Biochemist: The target is metal-independent phosphoserine phosphatase (IPSP) from Arabidopsis thaliana.

Target sequence: MGHEWIDAEREFKWSEDVKVESEVTEIVLVRHGETTWNAAGRIQGQIESDLNEVGLKQAVAIAERLGKEERPVAVYSSDLKRAKDTALMIAKTCFCPEVIEVPDLKERHVGSLQGLYWKEGAEKEPEAYSAFFSSQNDLEIPGGGESFDQLADRSMDALEQIAKKHKGERVIVVTHGGVLRAIYLRITQASSAGKLLNASVNVVHLRDQKWIIDSWSDVSHLSSVGFLQRGFDGDAKP

Starting nanobody, numbered sequentially: EVQLVESGGGVVQPGGSLRLSCAASGFDFSYYAMYWYRQAAGIERELIASIFHGFTTNYVKSVKGRFTISRDNSENTMYLQMNSLRAEDTGLYYCAKMRWHVYNYTGKNVEKFDYWGQGTLVTVSS

Backbone model:
Amino acid sequence: MGHEWIDAEREFKWSEDVKVESEVTEIVLVRHGETTWNAAGRIQGQIESDLNEVGLKQAVAIAERLGKEERPVAVYSSDLKRAKDTALMIAKTCFCPEVIEVPDLKERHVGSLQGLYWKEGAEKEPEAYSAFFSSQNDLEIPGGGESFDQLADRSMDALEQIAKKHKGERVIVVTHGGVLRAIYLRITQASSAGKLLNASVNVVHLRDQKWIIDSWSDVSHLSSVGFLQRGFDGDAKP
Amino acid sequence: EVQLVESGGGVVQPGGSLRLSCAASGFDFSYYAMYWYRQAAGIERELIASIFHGFTTNYVKSVKGRFTISRDNSENTMYLQMNSLRAEDTGLYYCAKMRWHVYNYTGKNVEKFDYWGQGTLVTVSS
């Protein structure tokens, strides 16, 4: 039993069975574990920050949970280290030997806010702060930042391309709070995605070219490890 | 077979303009994000512009305001309009379809899913 119980049989046999219901593609979206900058209330965007001790424990907890579920056929991540490190833990535990890095799943570039503490954003960068919380979806954040539409379009394009490669299959995708928010809002057309917590599990399905939220913001696996209550980097707050 | 063919490169003076084209075949062009990269001598290829199937665009700082990426899905063609060219814009320009990398869980890269054209040379000199 070197790898996993399913791997001993080697392959999932779909060749002779009824594949009509296999049109449901399941994508398990994971927000990376807690970083040092998350704990400090510091805005990352596309700036690298490492998983802290809590984040590493969260990565283990999510990996153990997903390792008890149906084995995914692939694990995807953004190209940012915090997401890759979380994805690597999941891949090891789920016996997926490879991780696929998808740069378009990186966090929103939030312009001149990057590197600031949230509490100082309005004072130090009032225009960028206002742009980040604006309801104008095509407004780019000053300092080279992305608009919501730019983020959402690349996030959905990446999600669609992953789904096309895995029709009727289950995959894990590790990404960021801003990306998850954008995906949720594009699928549901709601006004809010709620809090996107570190190491949360968020499940979407694609069936008959329609996206469905199966579950969202699940942190039940984190009861002993804990998590920050204040939401993700780049939260939009009313 | 995925094929990407760049054209439109040439020699131009500073301040001049060029329009690059990327003819795509072998895949459903309209469903894919498309990318322009450039490579100056001695430097790794750098992403400079992206266009998504929803037509949202993104640019790196050094070209924003000077370059315009566009696509014509009916002709399976992506374009890069380059205005106000500078000497530092000299290089090989590539179009790309996919930017995914595969690595094993020991952390080593195993495979890349980058689809590139052959490149078209742009030289900006007086």

Structural biologist: All structures and changes in binding here are computed, not measured.

Biochemist: What does H53->K + T56->H do to the nanobody?

Structural biologist: In CDR2, H53 hydrogen-bonds to the target's D157, and T56 to D153 on the same helix. The variant ranks far lower than the start, our initial reference. It has no reliable pose, so contacts cannot tell us which replacement hurts.

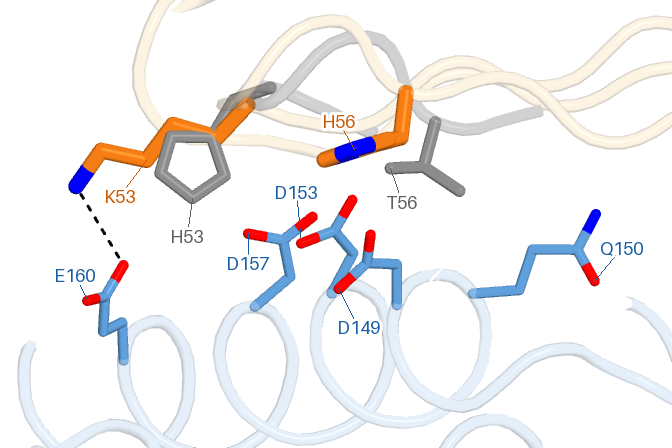
H53->K + T56->H near target D153 and D157, with old side chains gray, new ones orange and target residues blue. In every panel, a dashed line is a polar contact in that particular model; the discussion ignores those that don't recur across predictions.

Biochemist: And T56->L + Y105->F?

Structural biologist: T56 touches target Q150 and D153, while Y105 in CDR3 lies against target K92, C96 and P97. Predicted binding is much worse, and the placement uncertain. Both replacements remove a hydroxyl, but only threonine's bonds to the target, making it the likelier loss.

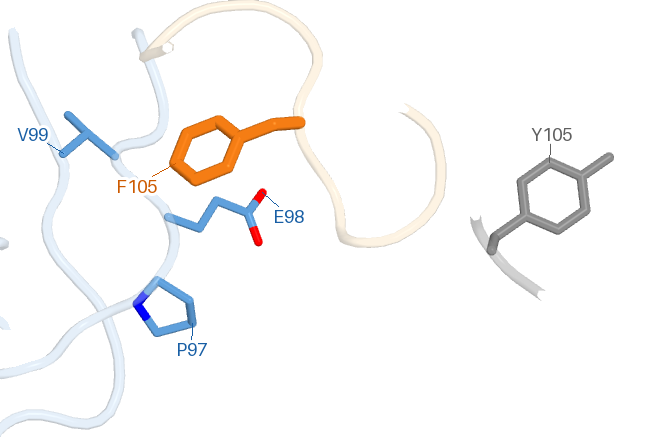
Y105->F near target P97, E98 and V99, with the old binder overlaid on the new pose.

Biochemist: What about R99->Y + Y103->R + Y105->E, all in CDR3?

Structural biologist: R99 forms a salt bridge with target D104, Y103 rests on target K84, V99 and E101, and Y105 meets target P97. This variant underperforms badly in silico, with no dependable pose. Arginine beside K84 could be repelled, though that effect isn't isolated.

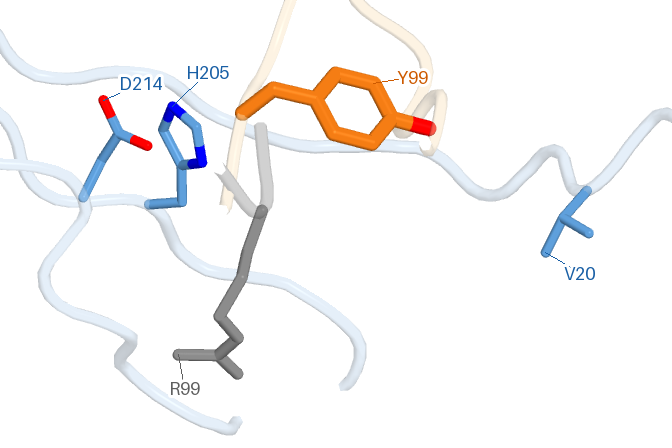
R99->Y with target V20, H205 and D214, the old binder overlaid on the new pose.

Biochemist: How does Y31->D + F55->G + Y105->S fare?

Structural biologist: Y31 in CDR1 grazes target K164, F55 in CDR2 has no steady partner, and Y105 covers the patch around target P97. The variant ranks higher and becomes the reference. D31 forms a salt bridge with K164 and a backbone hydrogen bond to target Q161, while G55 brushes target D153. S105 gives up the ring's packing but keeps the backbone bond to P97. Charge pairing or glycine's flexibility may supply the gain.

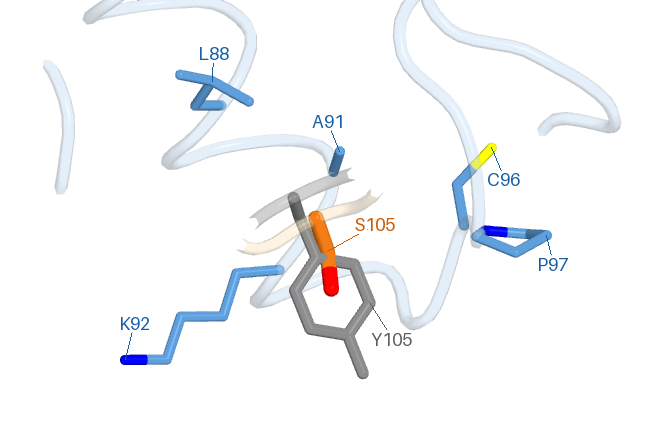
Y105->S beside target K92, C96 and P97.

Biochemist: What happens with G55->F + W100->N?

Structural biologist: G55 hardly reaches the target, whereas W100 in CDR3 nestles among target Y76, I100, Q161, I162 and K165. The modelled interaction gets far weaker, and no convincing pose emerges. The start accommodates F55, so the likelier cause is small, polar asparagine failing to fill tryptophan's place.

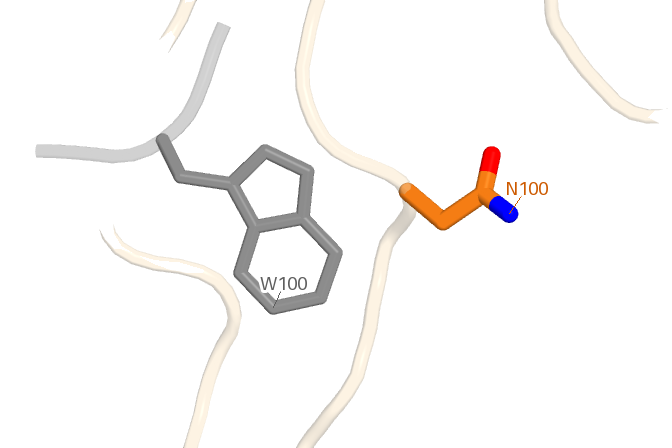
W100->N, with the old binder overlaid on the new pose.

Biochemist: And D31->Y + Y35->H + G55->F?

Structural biologist: D31 pairs with target K164, Y35 in CDR1 hydrogen-bonds to target D104, and G55 skims target D153. The variant ranks far lower and cannot be placed reliably. Two replacements restore starting residues, which casts suspicion on H35, perhaps too short to reach D104.

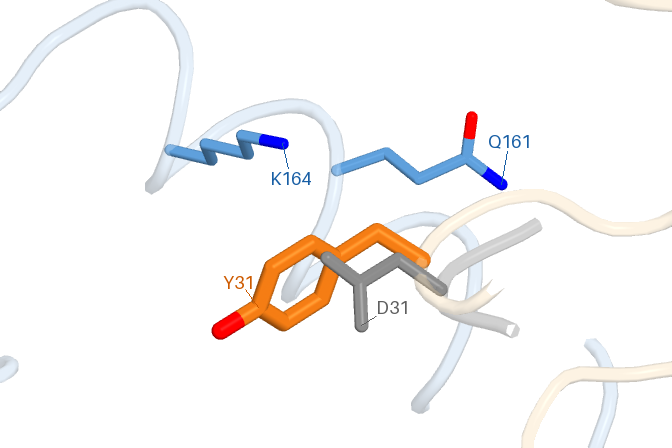
D31->Y beside target Q161 and K164.

Biochemist: What comes of H53->R + M98->E + H101->Y + N109->T?

Structural biologist: H53 has a backbone bond to target D157. In CDR3, M98 leans on target Q161, H101 pairs backbones with target E101, and N109 makes no lasting contact. This variant is predicted to bind much better and is the new reference. R53 forms a salt bridge with D157, and the binder's E98 another with target K165. Y101 keeps the backbone pairing and adds packing against target P103, while T109 stays unengaged. Complementary charges plausibly help, but no single replacement can take the credit.

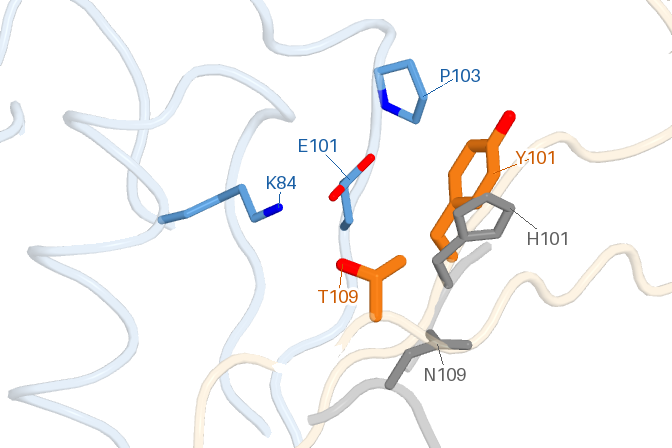
H101->Y + N109->T with target K84, E101 and P103.

Biochemist: How about F52->H + W100->F?

Structural biologist: F52 in CDR2 lies across target D104, D153, R154 and D157, and W100 fills its pocket around target I100. The modelled interaction gets weaker. H52 hydrogen-bonds to D157 but leaves D104, and F100 no longer reaches target Y76, Q161 or I162. The smaller rings probably cover too little surface.

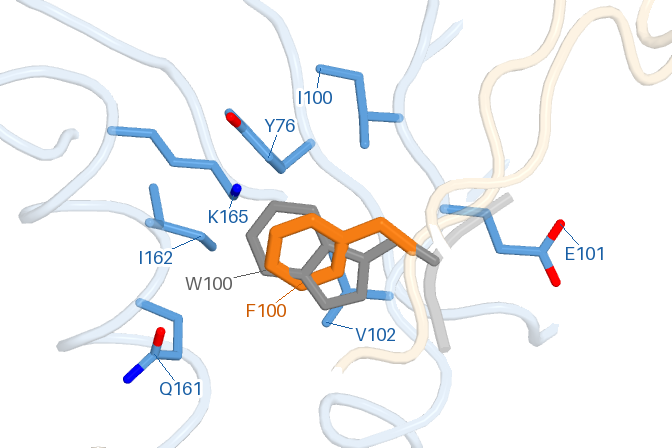
W100->F among target Y76, I100, I162 and K165.

Biochemist: And F52->V + R53->K?

Structural biologist: F52 spans target D104 and the neighbouring helix, where R53 grips D157. The variant falls far below the reference in the ranking. V52 loses D104, K53 pairs with target E160 instead, and the binder's E98 loses its salt bridge. Keeping the positive charge seems insufficient when both side chains change shape.

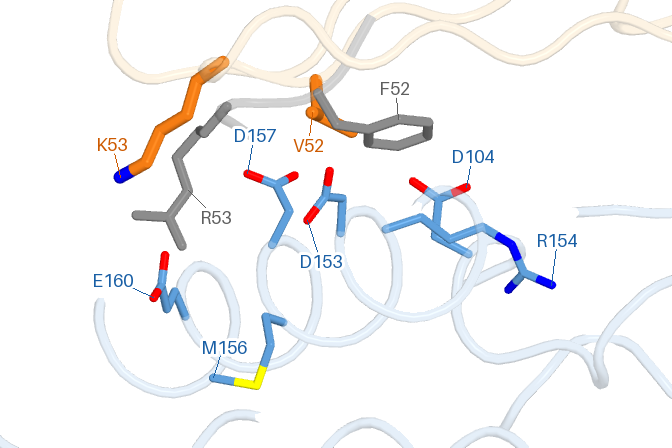
F52->V + R53->K near target D104, D157 and E160.

Biochemist: What does A33->E + R53->H + E98->M + Y101->H give?

Structural biologist: A33 in CDR1 just reaches target D157, while the other three engage target D157, K165 and P103, respectively. Predicted binding is far worse, with no trustworthy pose. The three reversions alone would recreate the previous reference, which has a defined pose, so E33 probably adds harm by crowding and repelling D157.

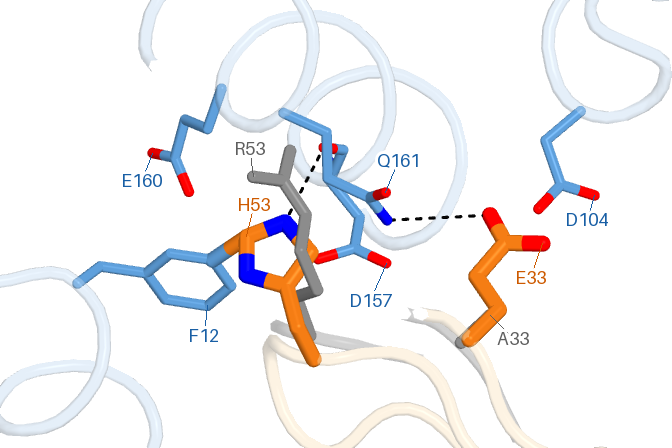
R53->H + A33->E with target D104, D157 and E160, the old binder overlaid on the new pose.

Biochemist: And F52->Y + N104->D?

Structural biologist: F52 rests against target D104, and N104 in CDR3 lightly touches target L88, P97 and E98. The variant outperforms the reference in silico and takes its place. Y52 preserves the ring's packing and adds a hydrogen bond to target D104. The binder's own D104 remains peripheral, so the hydroxyl is the likelier, though unproven, contributor.

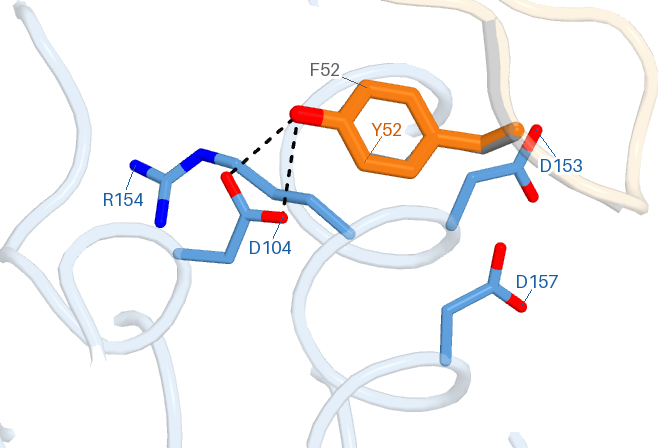
F52->Y among target D104, D153, R154 and D157.

Biochemist: What about Y52->I + Y103->I?

Structural biologist: Besides packing, Y52 hydrogen-bonds to target D104, and Y103 to target S77 and the K84 backbone. The modelled interaction weakens sharply. Both isoleucines retain some packing, and I103 still pairs backbones with target V99, but those other hydrogen bonds vanish. Hydrophobic contact alone apparently cannot replace this pair of tyrosines.

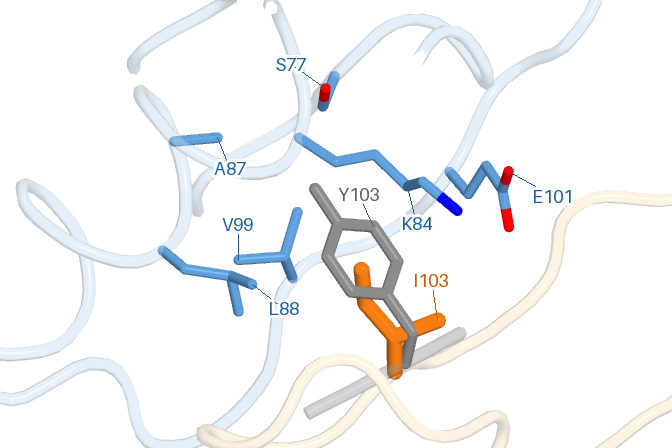
Y103->I among target S77, K84, L88 and V99.

Biochemist: How does D31->H + R99->V + Y101->K compare?

Structural biologist: D31 and R99 form salt bridges with target K164 and D104, and Y101 sits against target P103. It ranks about level, so the reference stays. Both bridges and the ring's packing go, although H31 and K101 keep backbone bonds. Moving positive charge away from target K106, and a new bridge from R53 to target E160, may compensate.

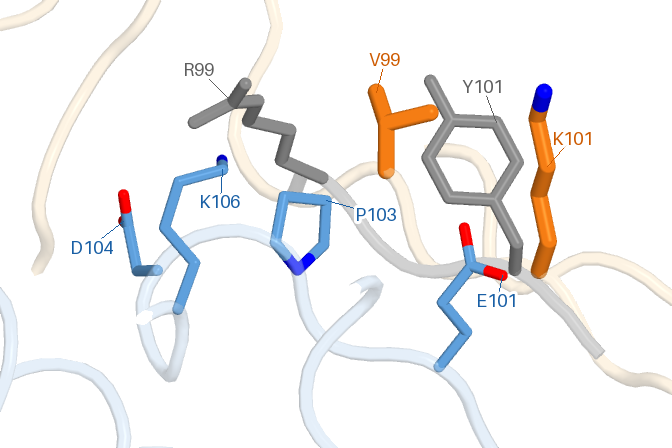
Y101->K + R99->V near target E101, P103, D104 and K106.

Biochemist: And Y35->W + Y52->F?

Structural biologist: Both tyrosines hydrogen-bond to target D104. The variant is predicted to bind far worse and lacks a credible pose. Earlier references tolerate F52, which points to bulky W35, or to losing both hydroxyls together.

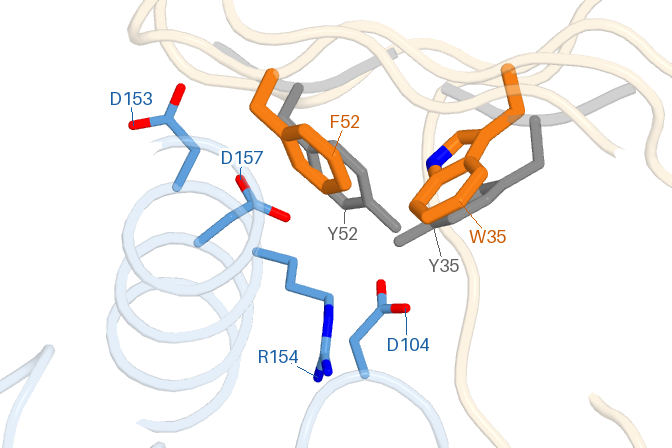
Y52->F + Y35->W near target D104, R154 and D157.

Biochemist: Which design ranks highest overall, and what does this target want?

Structural biologist: The current reference ranks far above the start, carrying Y31->D + F52->Y + H53->R + F55->G + M98->E + H101->Y + N104->D + Y105->S + N109->T.

Its sequence: EVQLVESGGGVVQPGGSLRLSCAASGFDFSDYAMYWYRQAAGIERELIASIYRGGTTNYVKSVKGRFTISRDNSENTMYLQMNSLRAEDTGLYYCAKERWYVYDSTGKTVEKFDYWGQGTLVTVSS

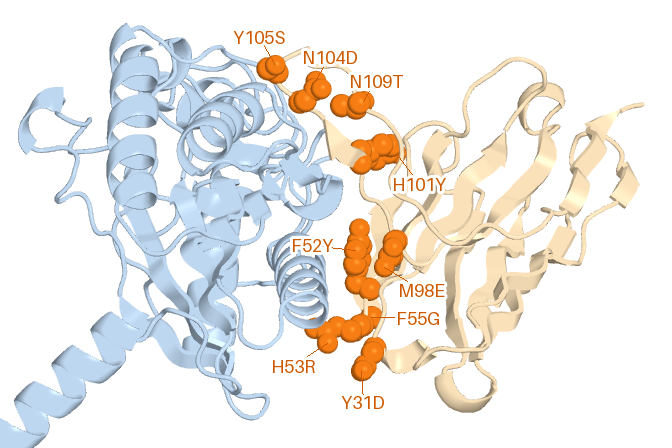
The whole complex, with the target pale blue, the binder pale orange and side chains that differ from the start as orange spheres.

Structural biologist: The predictions favor large aromatic anchors on the binder: tryptophan at 100 in the pocket by target Y76 and I162, tyrosines at 35 and 52 bonding to target D104, and tyrosine at 103 near target S77. They also favor arginine at 53 and glutamate at 98, facing target D157 and K165, and threonine at 56 beside target D153. CDR3's backbone pairs with the target strand at V99 and E101, while side chains at binder positions 31, 99, 101 and 105 look more negotiable.

They disfavor shrinking the anchors, replacing Y35, or putting an acid at 33. Since the replacements come in groups, these preferences for individual positions remain inferences.